# Reshaping a Minibinder Against a Bacterial mRNA Interferase

The starting design is a helical minibinder of 80 residues, modelled against a bacterial mRNA interferase. Every structure and binding effect described here is predicted by computation, and none has been measured in a laboratory.

Target sequence: MKRGEIYYADLDPTAGNETKKIRPVVIISNNANNIAANTITIVPITSNVNKVYPFEVLLNSNDSGLSKTSKAQCHQIRTISKNRISNRKVQGIVSNLILSKINSALKLHLDLS

Starting design: GREPTAEEFWERFQRGEYEAEKRALLEEFRTLLAAEGLPYDEAEAEAFLAENARGGVDDIDDLRDALNALFFDKVLRARQ

Structure prediction before any mutation:
């Protein structure tokens, strides 16, 4: 797993009766972490593109390797166990341009200079 | 579980089948705005949820995500 790669992940197992939600995610943690740690940091992707806010990044199908136009929701950044990526088949790899936009959206959300 | 299609979700939304969930989302949004000292407009928030429900989402969690994104945008704009 490398920074900028997209996988399906099992997100949001809730307490109670909620159905688990499988969503595409882009890996944003550095590659030293991605090699050495049992966790990775991700941004979830949604196909709801009615609005794309400054803390989100639009991804067309060529950007993501997904079938639909989508967006990275950088304000929903999470650190998850690698075990939540049960299917280790990469769906796509975002370009350096897209990673630069993700970096800017994360800086905005996290109040970083 | 089995999810409705986006079209089925919109039809159920229009019939009022999600009113309890909608009301809970609007209350959460109002509470978040109040905590930031930002104005709440119920009619605007309801129209926003309807626009997203029509726009191809297929569950309440997608509506929550849309409303949370709107909240963060309002906070961001208020900082500038």
């Amino acid at each position: 797993m490398k920074r900028g790669e997209i996988y399906y992940a099992d997100l949001d197992p809730t307490a109670g009766n909620e159905t688990k939600k499988i969503r595409p995610v882009v890996i944003i943690s550095n590659n030293a972490n991605n090699i050495a740690a049992n966790t990775i940091t991700i941004v979830p992707i949604t196909s709801n593109v009615n609005k794309v806010y400054p803390f989100e990044v639009l991804l067309n199908s060529n950007d993501s390797g997904l079938s639909k136009t989508s967006k990275a929701q950088c304000h929903q950044i999470r650190t998850i166990s690698k075990n939540r990526i049960s299917n280790r088949k990469v769906q796509g790899i975002v370009s350096n341009l897209i990673l630069s936009k993700i970096n800017s959206a994360l800086k905005l959300h996290l109040d970083l200079s | 579980g089995r999810e409705p299609t986006a079209e089925e979700f919109w039809e159920r939304f229009q019939r009022g089948e999600y009113e309890a969930e909608k009301r809970a989302l609007l209350e959460e949004f109002r509470t978040l705005l109040a905590a930031e000292g930002l104005p709440y407009d119920e009619a605007e928030a309801e129209a926003f949820l309807a626009e997203n429900a029509r726009g191809g989402v297929d569950d309440i969690d997608d509506l929550r995500d849309a409303l949370n994104a709107l909240f963060f945008d309002k906070v961001l704009r208020a900082r500038q």

The binder rests mainly on its helix 4. Its Ala69 and Asp73 lie against target Tyr53 and Phe55, its Phe72 against target Phe55 and His75, and its Leu76 against target Pro54 and Leu108, while its Asp65 hydrogen-bonds to target Gln76. From helix 3, binder Asn52 hydrogen-bonds to target Asn48. In the loop between these helices, Val57 leans on target Asn48 and Asp59 forms a salt bridge with target Lys21.

Each round makes one replacement in the working design, meaning the best binder so far, and is judged against it.

## Round 1: Ala66 to Glu

Problem: In binder helix 4, Ala66 to Glu exchanges a methyl group for a longer, acidic side chain. What happens?

Solution: Predicted binding is stronger, and Glu66 enters the working design. Alanine only grazes target Asn48, whereas glutamate hydrogen-bonds to it and forms a salt bridge with target Lys71. These gains appear to outweigh the like charge of nearby target Glu56. Elsewhere, binder Asn52 settles against target Asn50, and binder Asp58 pairs with target Arg23.

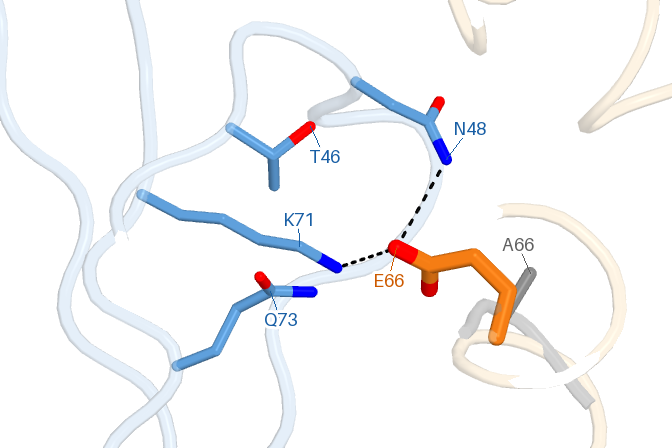
Ala66 to Glu, with the old side chain in gray, the new one in orange, and target Thr46, Asn48, Lys71 and Gln73 in blue. In every panel, a dashed line is a polar contact in that particular model; the text follows the consensus of the predictions, so the two can differ.

## Round 2: Glu3 to Pro

Problem: How does Glu3 to Pro, in the binder's opening loop, affect the design?

Solution: It ranks about the same, so Glu3 stays. A salt bridge with target Arg23 gives way to a glancing contact with target Lys20. The bridge may contribute little, as is common for charge pairs near a mobile chain end.

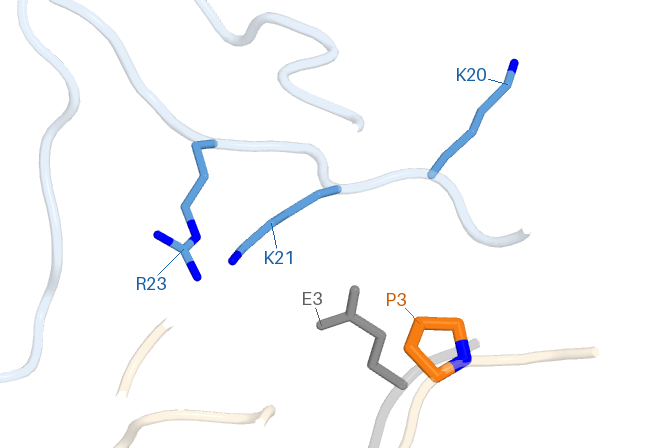
Glu3 to Pro beside target Lys20, Lys21 and Arg23.

## Round 3: Glu7 to Ala

Problem: Glu7 to Ala removes a charge from binder helix 1. What follows?

Solution: Computed binding is essentially unchanged, and the replacement is not kept. Neither side chain makes lasting contact with the target, which probably explains the indifference.

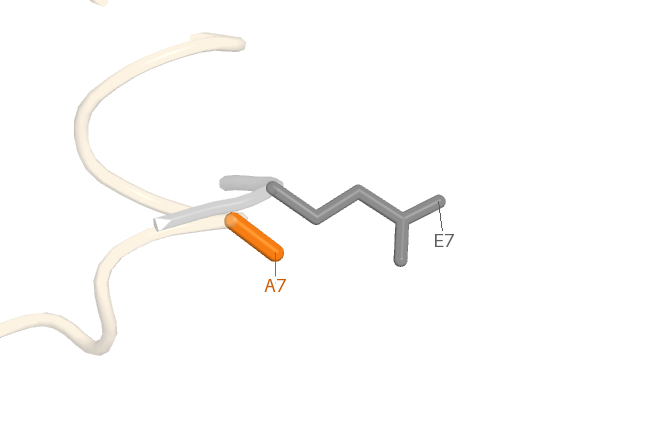
Glu7 to Ala, with no target residue near enough to draw.

## Round 4: Glu66 to Ser

Problem: Glu66 to Ser puts a small hydroxyl-bearing residue in binder helix 4. How does it fare?

Solution: Predicted binding is far weaker, and Glu66 remains. Glutamate engages target Asn48 and Lys71, but with serine the binder cannot be placed reliably on the target. Serine has neither the reach nor the charge of glutamate, and either loss could matter.

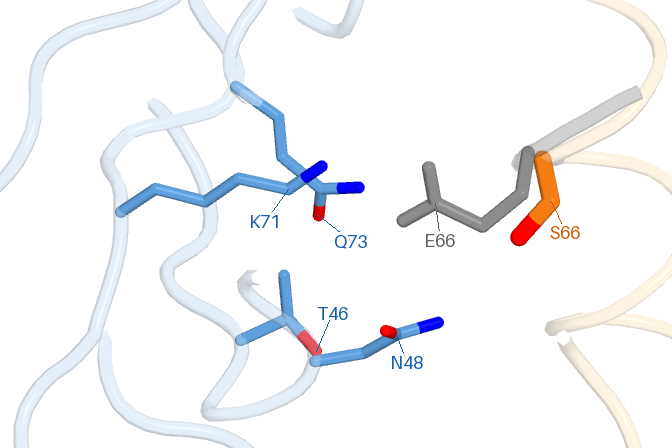
Glu66 to Ser near target Thr46, Asn48, Lys71 and Gln73.

## Round 5: Glu66 to Gln

Problem: What comes of Glu66 to Gln, which gives the same binder position a neutral amide of similar length?

Solution: The design ranks far worse and is set aside. Again no trustworthy binding arrangement emerges. Glutamine could in principle hydrogen-bond to target Asn48, but it cannot form a salt bridge with target Lys71. Since alanine, serine and glutamine all trail glutamate, the negative charge is the likely advantage.

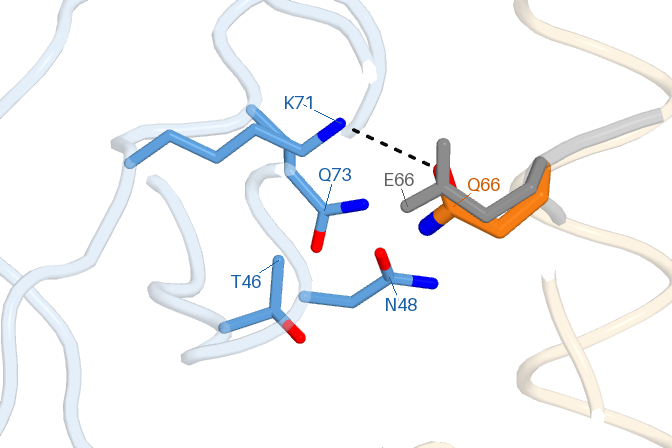
Glu66 to Gln among target Thr46, Asn48, Lys71 and Gln73.

## Round 6: Leu76 to Val

Problem: Leu76 to Val shortens a hydrophobic side chain late in binder helix 4. What is the effect?

Solution: The replacement is expected to reduce affinity, so Leu76 is retained. In the working design, leucine nestles against target Phe55 and Leu108, while valine holds no steady contact. Being nonpolar is apparently not enough without the length to reach this patch.

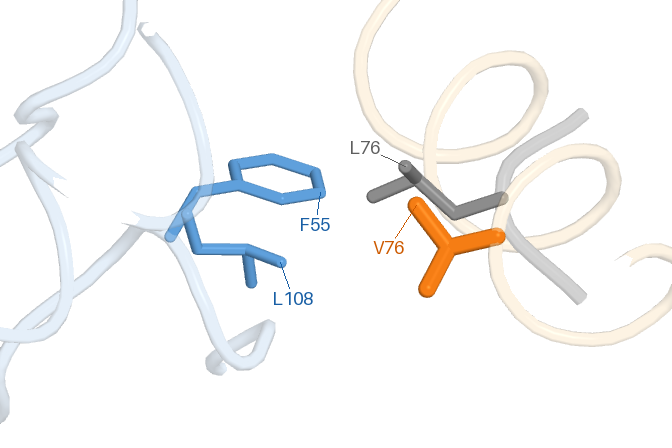
Leu76 to Val with target Phe55 and Leu108.

## Round 7: Phe48 to Leu

Problem: In binder helix 3, Phe48 to Leu trades an aromatic ring for a branched aliphatic group. How does the design respond?

Solution: Computed binding goes down sharply, and leucine is rejected. Phenylalanine merely brushes target Lys51 and Tyr53, yet the leucine variant has no dependable placement on the target. Such faint contacts do not explain so large a drop.

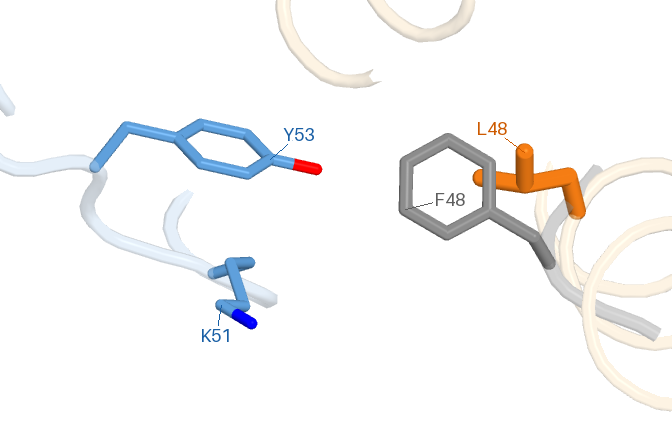
Phe48 to Leu next to target Lys51 and Tyr53.

## Round 8: Glu51 to Val

Problem: Glu51 to Val makes an acidic position in binder helix 3 nonpolar. Where does it rank?

Solution: It comes out about level, and Glu51 stays. Valine sits against target Asn50, which glutamate hardly reaches, but binder Asn52 loses its own contact with that residue. The gain and the loss may simply cancel.

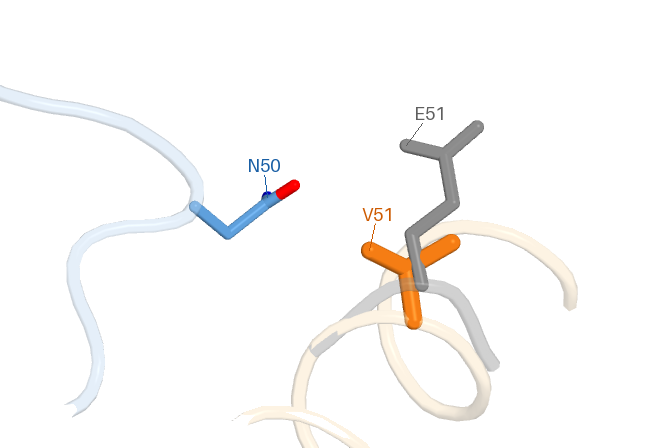
Glu51 to Val alongside target Asn50.

## Round 9: Asp58 to Phe

Problem: What does Asp58 to Phe do in the loop between binder helices 3 and 4?

Solution: It is expected to enhance affinity, and Phe58 is carried forward. Aspartate's salt bridge with target Arg23 is replaced by a ring lying against the same residue. Arginine offers a flat guanidinium group and a hydrocarbon stem, and covering that surface may be worth more here than pairing with its charge.

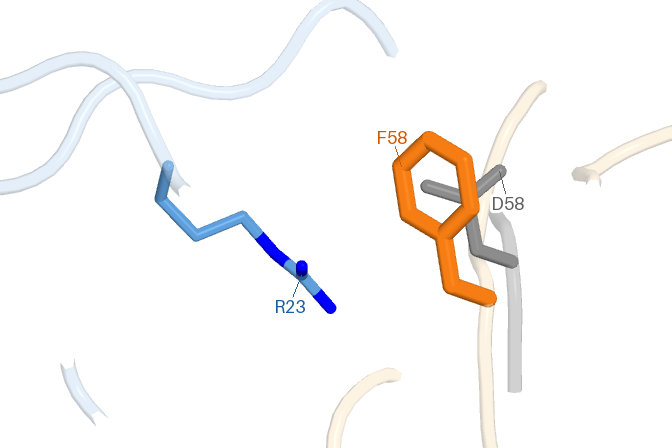
Asp58 to Phe beside target Arg23.

## Round 10: Asp61 to Asn

Problem: Asp61 to Asn neutralizes a side chain early in binder helix 4 while keeping its size. What results?

Solution: The variant is inferior by the score, so Asp61 remains. Aspartate makes marginal contact with target Lys21, and asparagine has no persistent partner. The acid may attract that lysine without a close salt bridge, though the contacts alone say little.

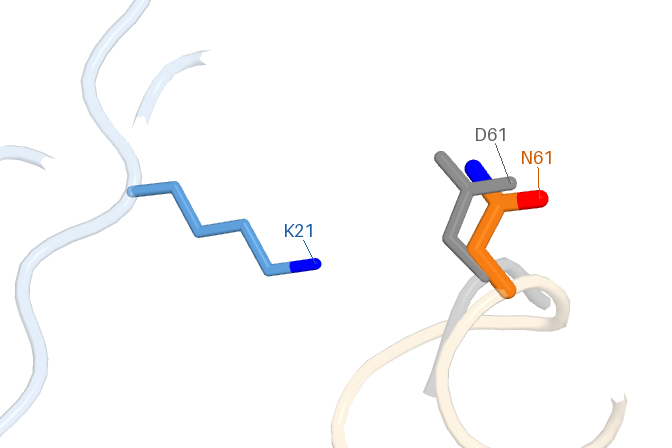
Asp61 to Asn near target Lys21.

## Round 11: Phe72 to Asn

Problem: In binder helix 4, Phe72 to Asn swaps a large ring for a small polar amide. How does it compare?

Solution: Predicted binding is about the same, and the working design is unchanged. Asparagine keeps the contact with target Phe55 but not with target His75, and binder Asp73 slips off target Phe55. The aromatic ring therefore seems dispensable at this position.

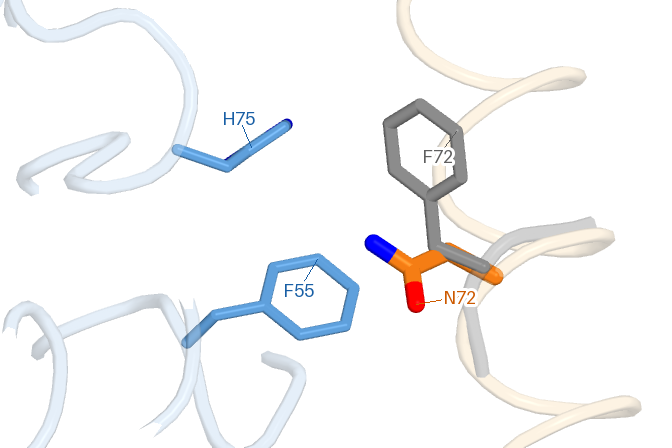
Phe72 to Asn with target Phe55 and His75.

## Round 12: Phe72 to Glu

Problem: What happens when Phe72 to Glu places an acid at that binder position?

Solution: Computed binding goes up, and Glu72 joins the working design. Glutamate still lies against target Phe55 and adds a hydrogen bond to target His109, while binder Ala69 takes over the contact with target His75. Neither phenylalanine nor the shorter asparagine makes that hydrogen bond, suggesting that a polar tip at the right distance helps.

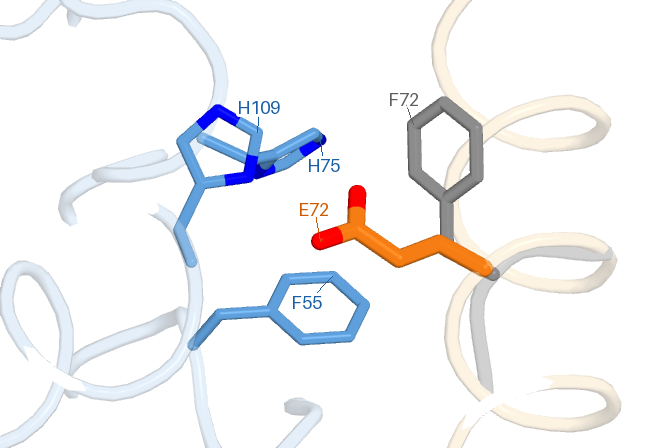
Phe72 to Glu among target Phe55, His75 and His109.

## Round 13: Phe48 to Asp

Problem: Phe48 to Asp introduces a short, charged side chain into binder helix 3. What is the outcome?

Solution: The design ranks better, and Asp48 is adopted. The ring's light touch on target Lys51 and Tyr53 becomes a salt bridge with that lysine, and binder Asn52 gains a hydrogen bond to target Asn50. Leucine also removes the ring and fares badly, so the benefit probably comes from these polar interactions.

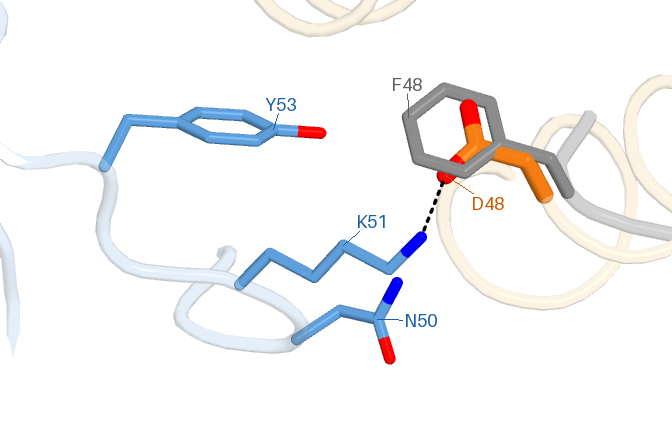
Phe48 to Asp near target Asn50, Lys51 and Tyr53.

## Round 14: Asn52 to Lys

Problem: One turn along binder helix 3, Asn52 to Lys adds length and positive charge. How does it fare?

Solution: Predicted binding is much weaker, so Asn52 stays. Lysine hydrogen-bonds to target Tyr53 but gives up the bonds to target Asn48 and Asn50. The losses spread: binder Val57 and Glu66 both lose their hold on target Asn48, and binder Phe58 leaves target Arg23. The compact amide appears to help seat this whole stretch of the interface.

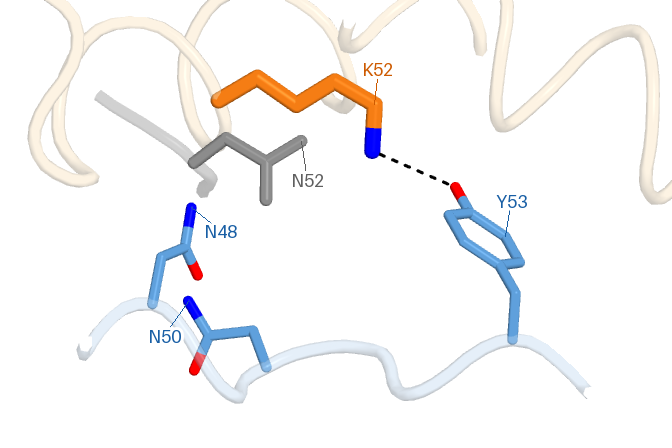
Asn52 to Lys with target Asn48, Asn50 and Tyr53.

## Round 15: Asp48 to Trp

Problem: What does Asp48 to Trp, bringing a broad indole ring to binder helix 3, do to the design?

Solution: Computed binding goes down, and Asp48 is kept. Like phenylalanine, tryptophan only skims target Lys51 and Tyr53. The salt bridge disappears, as does the hydrogen bond from binder Asn52 to target Asn50, supporting the idea that charge pairing serves better here than bulk.

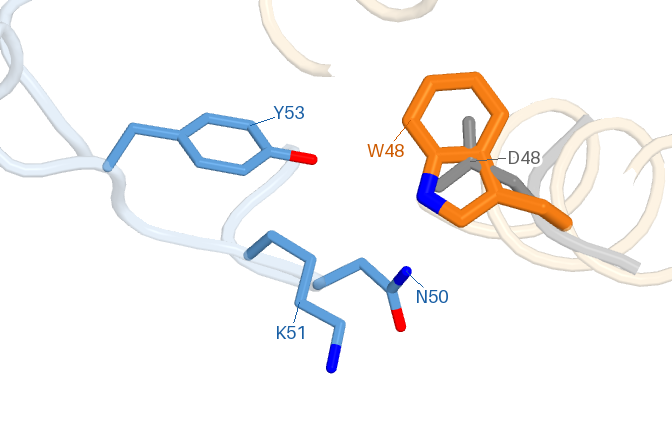
Asp48 to Trp beside target Asn50, Lys51 and Tyr53.

## Round 16: Glu72 to Arg

Problem: Glu72 to Arg reverses a charge in binder helix 4. What follows?

Solution: The design ranks worse, and Glu72 remains. Arginine still meets target Phe55 but lacks the hydrogen bond to target His109. Binder Ala69 also parts from target His75, and binder Asp73 from target Phe55. Length alone seems insufficient, perhaps because arginine cannot accept a hydrogen bond as glutamate can.

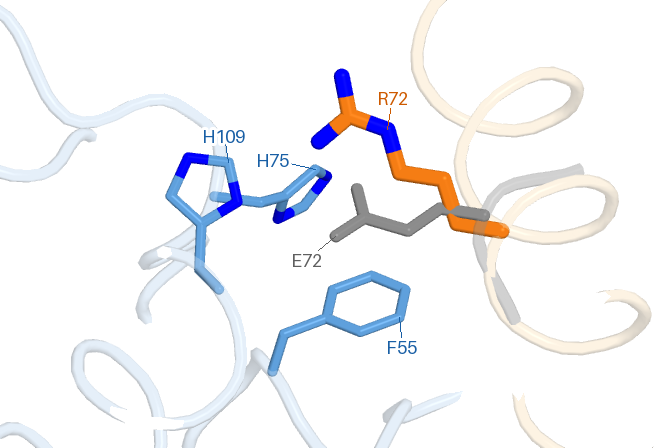
Glu72 to Arg near target Phe55, His75 and His109.

## Round 17: Asp59 to His

Problem: In the loop before binder helix 4, Asp59 to His exchanges a carboxylate for an imidazole. What is the effect?

Solution: Predicted binding is weaker, so Asp59 is retained. In the working design, aspartate forms salt bridges with target Lys21 and Arg23. Histidine finds no stable partner, and binder Asp62 also loses its bridge to target Lys21. A mostly neutral ring is probably a poor match for this basic patch.

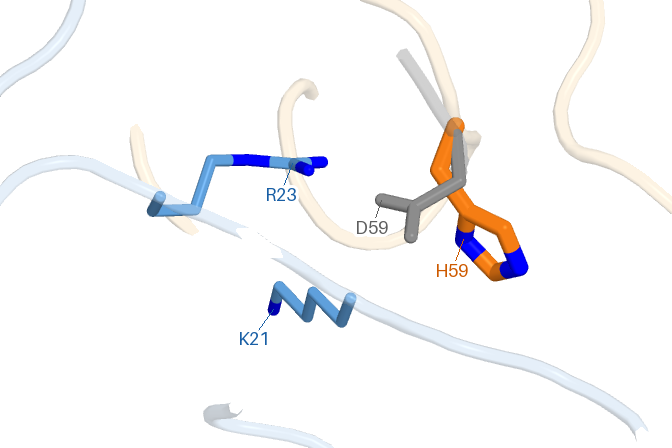
Asp59 to His with target Lys21 and Arg23.

## The final design

The best design combines Ala66 to Glu, Asp58 to Phe, Phe72 to Glu and Phe48 to Asp. It ranks far better than the start, and its interface is predicted with confidence.

Final sequence: GREPTAEEFWERFQRGEYEAEKRALLEEFRTLLAAEGLPYDEAEAEADLAENARGGVFDIDDLRDELNALFEDKVLRARQ

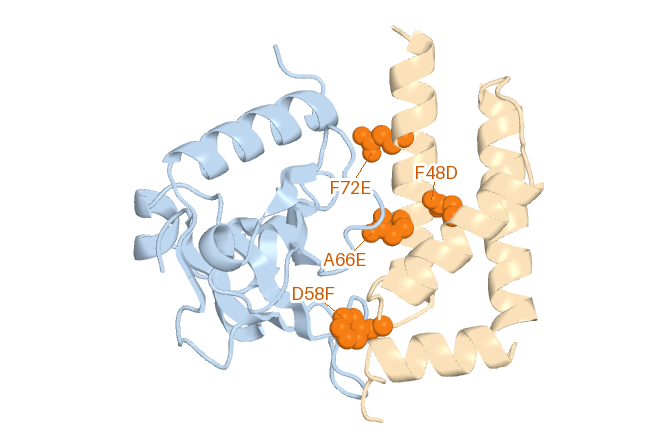
The whole final complex, with the target in pale blue, the binder in pale orange and the side chains that differ from the start as orange spheres.

## What this target wants from a binder

The predictions favor acids placed opposite the target's basic residues: binder Glu66 at target Lys71, binder Asp48 at target Lys51, and binder Asp59 at target Lys21 and Arg23. Binder Asp62 shares that last patch, though it is never varied. At binder position 72, glutamate is preferred, apparently because it can both lie against target Phe55 and reach target His109.

They also favor a close fit from uncharged residues. Binder position 52 suits a compact amide that bonds to target Asn48 and Asn50, position 58 an aromatic ring against target Arg23, and position 76 a hydrophobic side chain long enough to meet target Phe55 and Leu108. The replacements tried at binder positions 3, 7 and 51 make little difference.

In the binder, the predictions argue against removing the negative charge at 59, 61 or 66, putting lysine at 52 or arginine at 72, shortening Leu76, or using a hydrophobic residue in place of Asp48.